The surface covered by this nanobody (VHH) is an edge of strand and helix on a bacterial DUF503 domain-containing protein. Target Asp87, Tyr88 and Asp89 sit on a strand, with Ile7 and Ile85 close by, and target Asp71, Val74, Glu75 and Asn78 lie on a helix. The site is thus acidic, with a greasy, aromatic middle.

Target sequence: MIIGTLIMSIHIPASESLKGKRAVLRSPLTRTRNSFNVSIAEVDHLDKWQRATIGVACVNTDQKHANATLDKVVELWNRESDLQILDYDISLETIGLEWS

Starting nanobody sequence: QVQLQESGGGLVQAGGSLRLSCAASGNADNIDRMGWYRQAPGKERELVASILPLGITNYADSVKGRFTISRDNAKNTVYLQMNSLKPEDTAVYYCAAILRGSRSFLGGREEAYQYWGQGTQVTVSS

Predicted starting complex, target first:
């Protein structure tokens, strides 16, 4: 079993409120959930008007497939005009499935 | 196996410019984050700049606005354009790489870098 994770550090330069941040984040969050079999949420900087940390996780049987999925998520967010990715990290963890 | 080869170091007067290059060879297809570190005599090695395949960059505060990192993914080569050089920029500069899928942190912690070049000397005279 493969667990893939992605963390994205986001800057929202034009946001002047938490409501403004949520409005900017709504579309890429929705499109990510609709386009990919992943879990996605804002996981840090929740109280910052112009910052967000986005966490993504997926489960897969194939490292290449998990890696490709997370790359496509980053590319989706990188194309958003109203935000900037400051940094991101992709990691893969292999979990053994043998019982007894 | 990944091998990193730096070039472009040398002696330059303060206010001058240098461009460093680092070419990756071997099984370089899985390189994700590439970066430049530097170590001055008597100091700990420190991050100068790093870059991800999509062109997202990270810079040390001491070099922002003066240094520019860039990357040619087709050639697995990273560049460091160093402008407005100061004597405090004098150091051995190391190219380093993180392979994709390795656990690291935002910014690419030094401990996550798996491959390192031999280093190239940059000396800035006053």
């Amino acid at each position: 079993m493969i667990i893939g994770t992605l963390i994205m550090s986001i800057h929202i330069p034009a946001s002047e409120s938490l409501k403004g941040k949520r409005a900017v984040l709504r579309s890429p969050l929705t499109r990510t959930r609709n386009s990919f079999n992943v879990s996605i949420a804002e996981v840090d900087h929740l109280d910052k008007w112009q910052r967000a940390t986005i966490g993504v996780a997926c489960v897969n049987t194939d490292q290449k497939h998990a890696n490709a999925t997370l790359d496509k998520v980053v590319e989706l967010w990188n194309r958003e005009s109203d935000l900037q990715i400051l940094d991101y990290d992709i990691s893969l963890e292999t979990i053994g499935l043998e019982w007894s | 196996q990944v091998q990193l080869q730096e070039s472009g170091g040398g002696l330059v007067q303060a206010g001058g410019s240098l461009r460093l290059s680092c070419a990756a060879s071997g099984n370089a297809d899985n390189i994700d984050r590439m970066g430049w570190y530097r170590q001055a005599p008597g100091k700990e090695r420190e991050l100068v700049a790093s870059i991800l395949p999509l062109g997202i960059t990270n810079y040390a505060d001491s070099v922002k606005g003066r240094f520019t990192i860039s990357r040619d993914n087709a050639k697995n080569t990273v560049y460091l354009q160093m402008n407005s050089l100061k004597p405090e920029d004098t150091a051995v500069y190391y190219c380093a790489a993180i392979l994709r899928g390795s656990r690291s942190f935002l910014g690419g912690r030094e401990e996550a870098y798996q491959y390192w070049g031999q280093g190239t000397q940059v000396t800035v005279s006053s």

Residues are numbered sequentially along each chain, not by an antibody scheme. All structures here are models, and the binding outcomes are likewise computed from predicted interface scores; nothing has been measured.

In the starting model, binder Arg33 (CDR1) forms a salt bridge with target Asp87, and Arg100 (CDR3) forms one with target Asp71. Binder Leu52, Leu54 and Ile56 (CDR2) and Leu106 (CDR3) supply nonpolar packing, much of it on target Tyr88.

## Mutant 1: Leu52→Phe, Ser102→Ala, Leu106→Ile

In the starting design, Leu52 packs on target Tyr88, Ser102 only grazes target Ser91, and Leu106 packs on target Ile7, Asp87 and Tyr88. The three mutations together are disfavored by the calculation, and the starting design is kept. No reliable pose emerges, so the new contacts cannot be read. Phenylalanine is bulkier than leucine and may fit poorly at position 52, but the mutations are not separated.

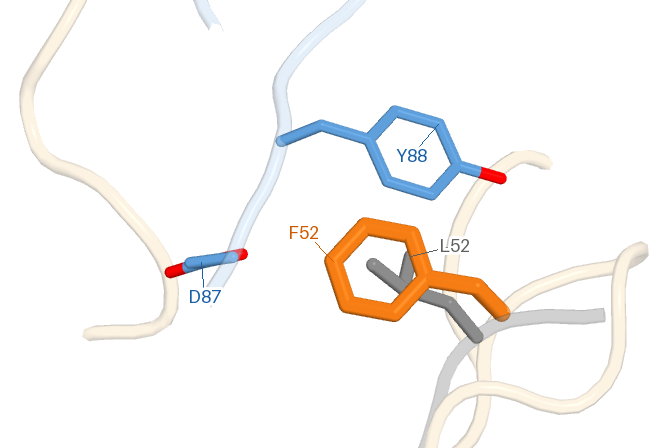
Close-up of Leu52→Phe near target Asp87 and Tyr88, with the old side chain in gray, the new one in orange and the target's residues in blue. These views use one predicted model apiece and draw its polar contacts as dashes; the text follows the consensus of the predictions, so the two can differ.

## Mutant 2: Ile56→Val, Ser102→Val, Arg103→Val

Ile56 packs on target Ile85 and Tyr88, while Ser102 and Arg103 make only marginal contact with target Ser91. Predicted affinity is lower with all three valines, and none is carried forward. The model gives no trustworthy placement. Valine is slightly smaller than isoleucine, so some packing at position 56 may be lost, though the other two changes could matter as much.

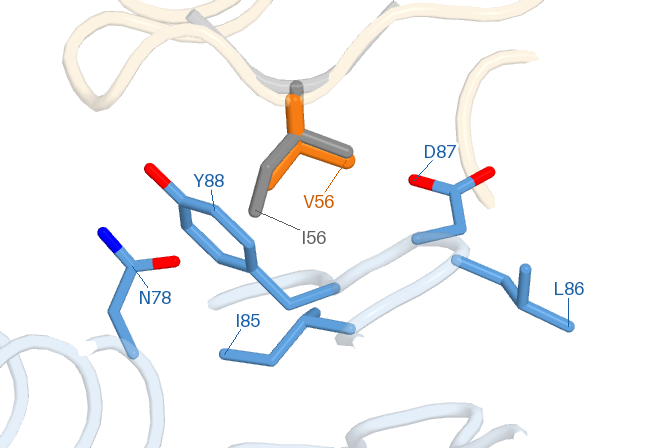
Close-up of Ile56→Val, with target Asn78, Ile85, Leu86, Asp87 and Tyr88.

## Mutant 3: Leu52→Arg, Leu106→Asp

Both leucines pack on target Tyr88, and Leu106 also reaches target Ile7 and Asp87. Predicted affinity decreases for this pair, and the best design so far remains the starting one. The pose is too uncertain to show new contacts. A likely problem is that aspartate brings negative charge towards target Asp87, but the share of each mutation is unknown.

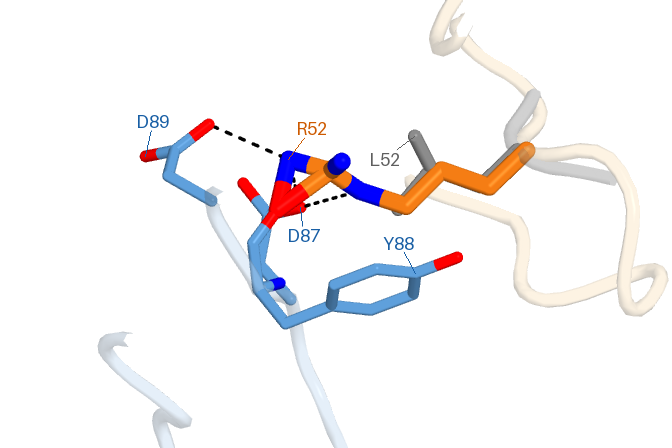
Close-up of Leu52→Arg, with target Asp87, Tyr88 and Asp89.

## Mutant 4: Asp32→Asn, Ser102→Arg, Leu106→Ser

Asp32 (CDR1) has no steady target contact, Ser102 barely meets target Ser91, and Leu106 packs on target Ile7, Asp87 and Tyr88. This combination is favored by the calculation, and all three mutations are carried forward.

The pose shifts. Arg102 now forms salt bridges with target Asp87 and Asp89, and the Asn32 side chain hydrogen-bonds to the backbone of target Tyr88. Ser106 makes no steady contact, and Arg100 loses its salt bridge with target Asp71. The gain plausibly owes something to Arg102, whose positive charge suits two aspartates, but the three mutations are not tested apart.

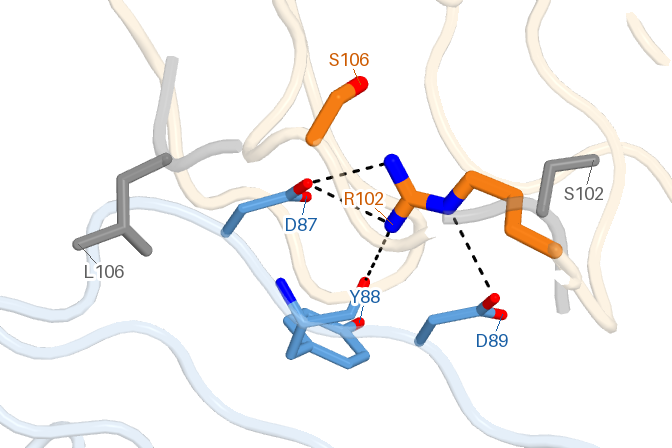
Close-up of Ser102→Arg and Leu106→Ser, with the old binder laid onto the new pose and target Asp87, Tyr88 and Asp89 drawn.

## Mutant 5: Arg103→Gln

Arg103 has no steady target contact in the best design so far. Replacing it alone lowers predicted affinity, and Arg103 stays. Gln103 makes no steady contact either. The visible losses are at its neighbors: Arg102 gives up its salt bridges with target Asp87 and Asp89, and Phe105 no longer packs on target Asp89. Why a change at position 103 should cause this is not clear from the contacts.

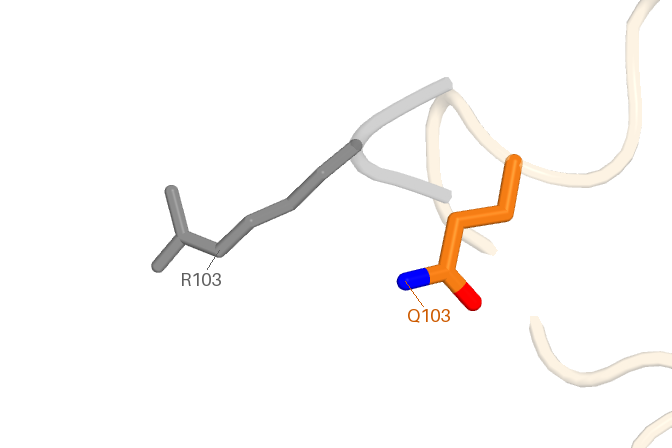
Close-up of Arg103→Gln, with the old binder laid onto the new pose and no target residue close enough to be drawn.

## Mutant 6: Leu54→Asn

Leu54 packs on target Asp71, Val74 and Tyr88, and its backbone hydrogen-bonds to Tyr88. With asparagine here, predicted affinity is far lower, so Leu54 is retained. The modelled pose is not dependable. Asparagine is polar and probably a poor substitute for leucine beside Val74 and Tyr88.

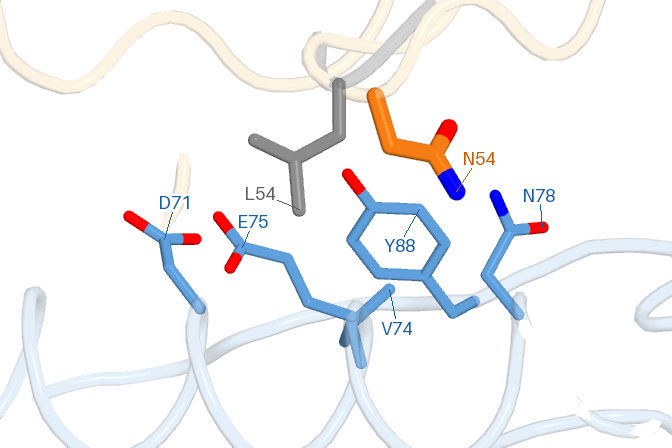
Close-up of Leu54→Asn, with target Asp71, Val74, Glu75, Asn78 and Tyr88.

## Mutant 7: Arg102→Lys, Phe105→Arg

Arg102 holds its salt bridges with target Asp87 and Asp89, and Phe105 packs on target Ile7, Ser9, Asp87, Tyr88 and Asp89. The pair is strongly disfavored by the calculation, and neither mutation is kept. No clear interface is predicted. Lysine preserves the positive charge at 102, so the loss of a large aromatic side chain at 105 is a reasonable suspect, though not an isolated one.

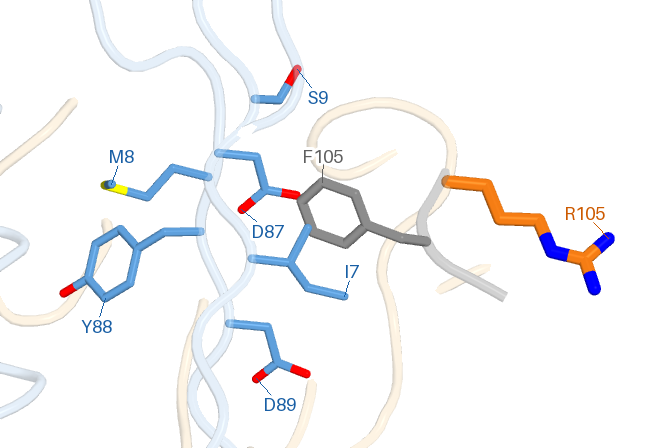
Close-up of Phe105→Arg, with target Ile7, Met8, Ser9, Asp87, Tyr88 and Asp89.

## Mutant 8: Leu54→Ala, Arg103→Gln

Leu54 again starts with its packing on target Asp71, Val74 and Tyr88, and Arg103 with no steady contact. Predicted affinity increases, and both mutations join the best design so far.

Ala54 keeps its backbone hydrogen bond to target Tyr88 and still packs there, while Gln103 lightly touches target Ser91. In a shifted pose, Arg100 regains its salt bridge with target Asp71 and packs on target Ile90, and Asn30 hydrogen-bonds to target Asn67. Arg103→Gln is disfavored when made alone beside Leu54, so the benefit seems to need Ala54, perhaps because its smaller side chain allows the new pose.

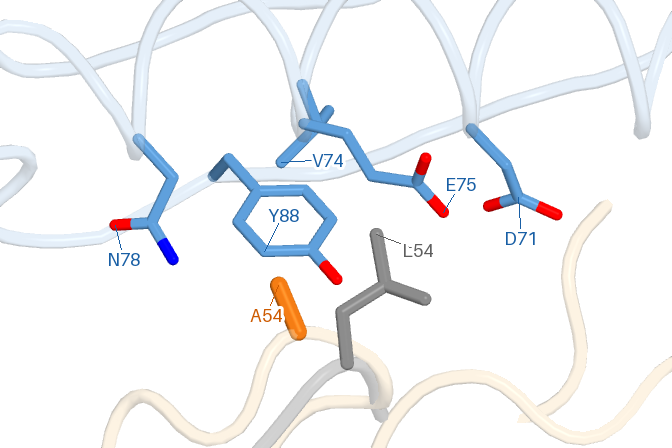
Close-up of Leu54→Ala, with target Asp71, Val74, Glu75, Asn78 and Tyr88.

## Mutant 9: Asn30→Trp, Asn32→Asp, Pro53→Val

Asn30 hydrogen-bonds to target Asn67, Asn32 lies lightly against target Tyr88, Asp89 and Ile90, and Pro53 hardly meets Tyr88. The calculation disfavors the triple change, and none of it is carried forward. Trp30 does pack on target Gln63, Lys64, Asn67 and Leu92, and the Val53 backbone hydrogen-bonds to Tyr88. Against these gains, Asp32 sits near target Asp89, where like charges should repel.

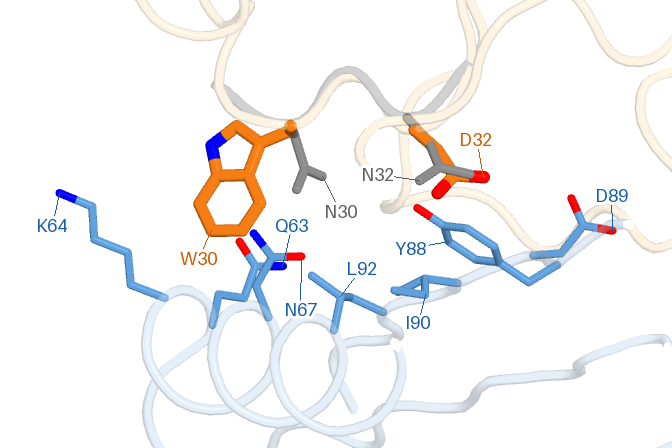
Close-up of Asn30→Trp and Asn32→Asp, with target Gln63, Lys64, Asn67, Tyr88, Asp89, Ile90 and Leu92.

## Mutant 10: Arg100→Pro, Gln103→Tyr

Arg100 forms a salt bridge with target Asp71, hydrogen-bonds to target Asn67 and packs on target Ile90. Gln103 just touches target Ser91. Predicted affinity is lower for the double mutant, and both original residues stay. Pro100 packs on target Ile90 and Leu92, and Tyr103 finds no steady contact. Proline has no charge to offer Asp71, which probably contributes to the loss.

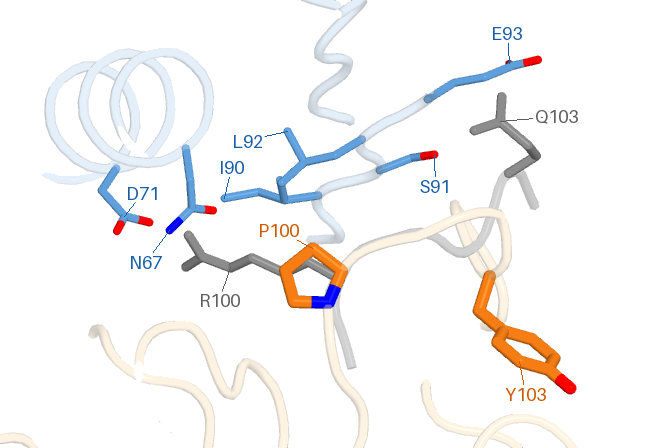
Close-up of Arg100→Pro and Gln103→Tyr, with target Asn67, Asp71, Ile90, Ser91, Leu92 and Glu93.

## Mutant 11: Arg100→Tyr, Ser104→Tyr

Here Arg100 has the same three partners, target Asn67, Asp71 and Ile90, and Ser104 has no steady contact. With both tyrosines in place, predicted affinity falls by a large margin, and the best design so far is unchanged. The new arrangement cannot be modelled with confidence. Tyrosine can still be polar, but it lacks the positive charge that pairs with Asp71.

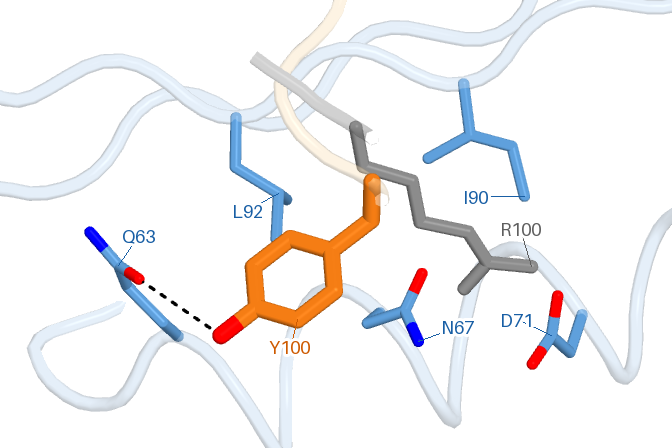
Close-up of Arg100→Tyr, with target Gln63, Asn67, Asp71, Ile90 and Leu92.

## Mutant 12: Leu52→Asn, Arg100→Phe

Leu52 packs on target Asp87 and Tyr88, and Arg100 again bridges to target Asp71. Making both mutations is heavily disfavored by the calculation, and both are dropped. The pose is unreliable. The pair removes a nonpolar side chain next to Tyr88 and a positive charge next to Asp71; either loss could be responsible.

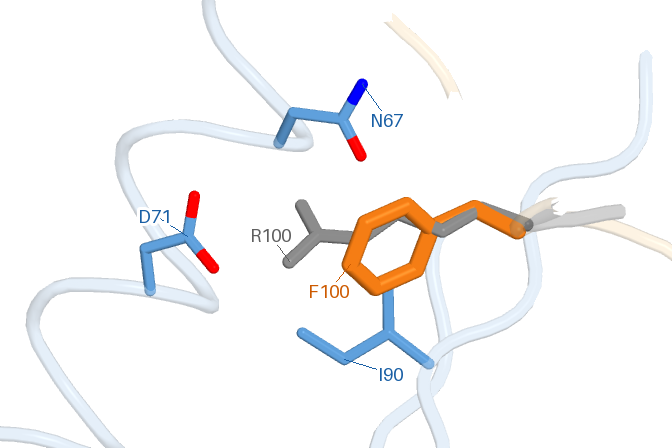
Close-up of Arg100→Phe, with the variant laid onto the earlier design's pose and target Asn67, Asp71 and Ile90 drawn.

## Mutant 13: Ala54→Phe, Ser106→Phe

Ala54 packs on target Tyr88 and hydrogen-bonds to it through its backbone, while Ser106 only brushes target Asp89. Predicted affinity is far lower with two phenylalanines, and the smaller residues remain. No settled interface can be described. Both replacements are much larger, so crowding is a fair inference, at one position or both.

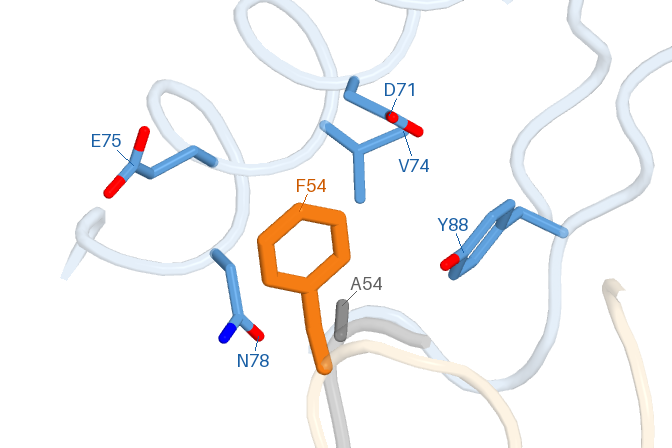
Close-up of Ala54→Phe, with target Asp71, Val74, Glu75, Asn78 and Tyr88.

## Mutant 14: Pro53→Arg

Pro53 (CDR2) makes only slight contact with target Tyr88. Changing it to arginine is strongly favored by the calculation, and Arg53 is carried forward.

Arg53 itself touches Tyr88 no more than proline did. The differences lie elsewhere in a shifted pose: the Asn32 side chain hydrogen-bonds to the backbone of Tyr88, Ile56 packs on target Asn78, and the Gly101 backbone hydrogen-bonds to target Asp89. Asn30 loses its hydrogen bond to target Asn67. A positive charge may suit this acidic surface in general, but no salt bridge from Arg53 is seen, and the contacts do not fully explain so large a gain.

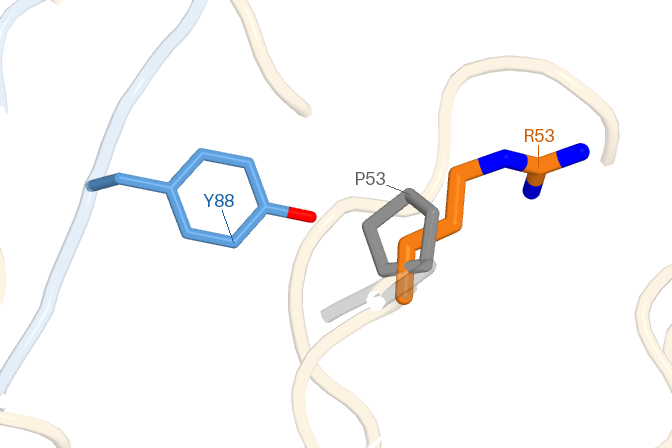
Close-up of Pro53→Arg, with target Tyr88.

## Mutant 15: Arg53→Gln

Arg53 grazes target Tyr88. With glutamine instead, predicted affinity decreases, and Arg53 is kept. Gln53 touches Tyr88 just as lightly. Leu52 gains packing on target Asp87, but Ile56 loses target Asn78, Gln103 loses its hydrogen bond to target Ser91, and the Ser106 backbone loses its bond to Asp87. Glutamine is polar but uncharged, so the missing positive charge may matter.

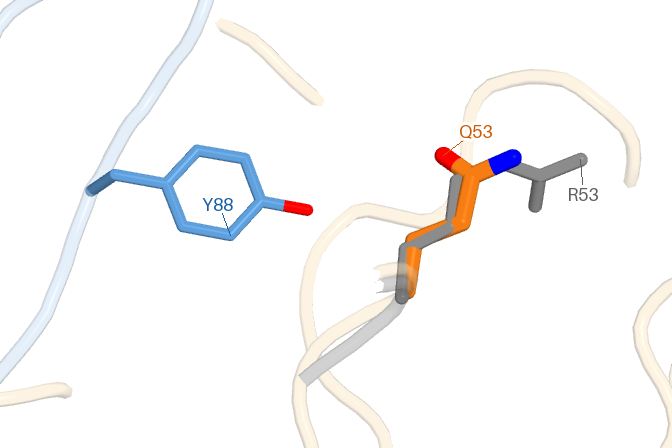
Close-up of Arg53→Gln, with target Tyr88.

## Mutant 16: Ala54→Asn, Ser106→Phe

The Ala54 backbone hydrogen-bonds to target Asn78 and Tyr88, its side chain packs on Tyr88, and the Ser106 backbone hydrogen-bonds to target Asp87. This double mutant has far lower predicted affinity and is set aside. Its contacts cannot be resolved. Asparagine puts a polar group where a small nonpolar one packs, and phenylalanine adds bulk at 106; the effects are not separated.

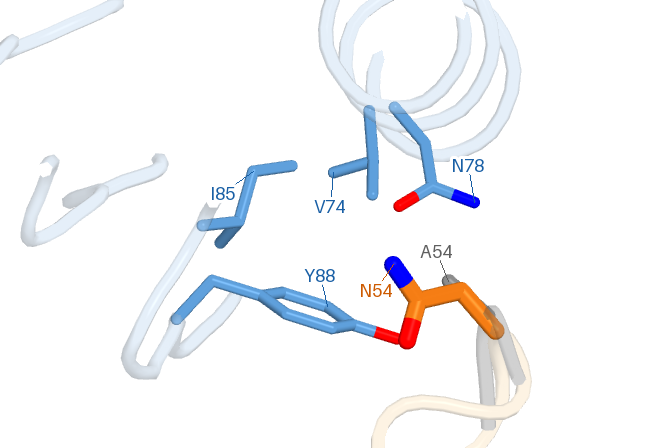
Close-up of Ala54→Asn, with target Val74, Asn78, Ile85 and Tyr88.

## Mutant 17: Arg53→Gln, Ser104→Tyr

Arg53 lightly touches target Tyr88, and Ser104 does the same to target Ile7 and Asp89. The calculation disfavors the pair, and neither mutation is adopted. Tyr104 packs on Ile7, yet Phe105 loses its packing on target Asp87 and Tyr88, and Gln103 loses its hydrogen bond to target Ser91. The bulk of tyrosine may disturb its neighbor Phe105, although Arg53→Gln is already unfavorable alone.

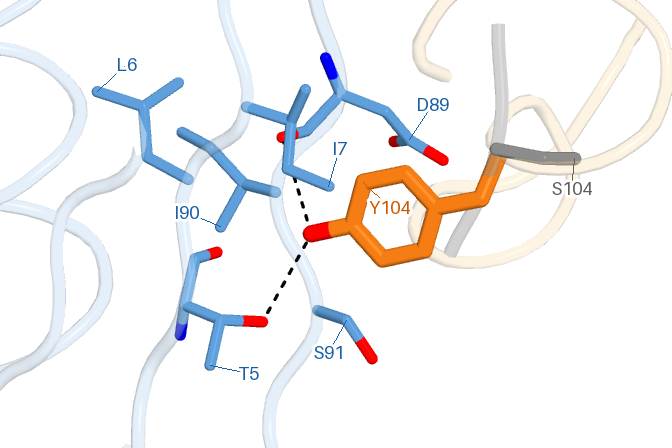
Close-up of Ser104→Tyr, with target Thr5, Leu6, Ile7, Asp89, Ile90 and Ser91.

## Final design

The best design overall is the one that gains Arg53. Relative to the start it carries Asp32→Asn, Pro53→Arg, Leu54→Ala, Ser102→Arg, Arg103→Gln and Leu106→Ser, and its predicted affinity is far higher. Whether it binds in reality is unknown.

Final nanobody sequence: QVQLQESGGGLVQAGGSLRLSCAASGNADNINRMGWYRQAPGKERELVASILRAGITNYADSVKGRFTISRDNAKNTVYLQMNSLKPEDTAVYYCAAILRGRQSFSGGREEAYQYWGQGTQVTVSS

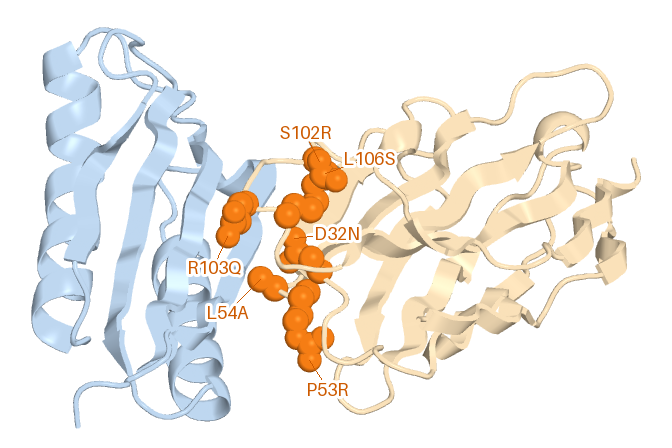
The whole final complex, with the target in pale blue, the binder in pale orange and the side chains that differ from the start as orange spheres.

## What this target wants from a binder

The predictions favor positive charge facing the target's aspartates. Arg33 pairs with Asp87 and Arg100 with Asp71; proline, tyrosine and phenylalanine at 100 all do worse, though always alongside another mutation. Arginine at 53 is the best supported choice, since both proline and glutamine are worse in single comparisons, even though its direct contact is slight. Arg102 arrives in a favorable combination, but in the final model only its backbone is seen bonding to Asp89.

Around Tyr88, the predictions favor nonpolar side chains of the right size: leucine at 52, isoleucine at 56 and a small alanine at 54. Asparagine at 54 is poor on its own in place of leucine, and phenylalanine there fails in company. Phe105 supplies broad aromatic packing across Ile7, Met8, Ser9, Thr53, Asp87 and Tyr88, and its one replacement, arginine, fares badly in a pair.

At 32, asparagine is preferable to aspartate, as far as combined mutations can show. Small serines at 104 and 106 appear safer than bulky aromatics, with the same caution. Glutamine at 103 depends on its surroundings, unfavorable beside Leu54 but accepted with Ala54. The main things to avoid are added negative charge near Asp87 and Asp89, lost positive charge near Asp71, and polar or oversized side chains in the packing around Tyr88.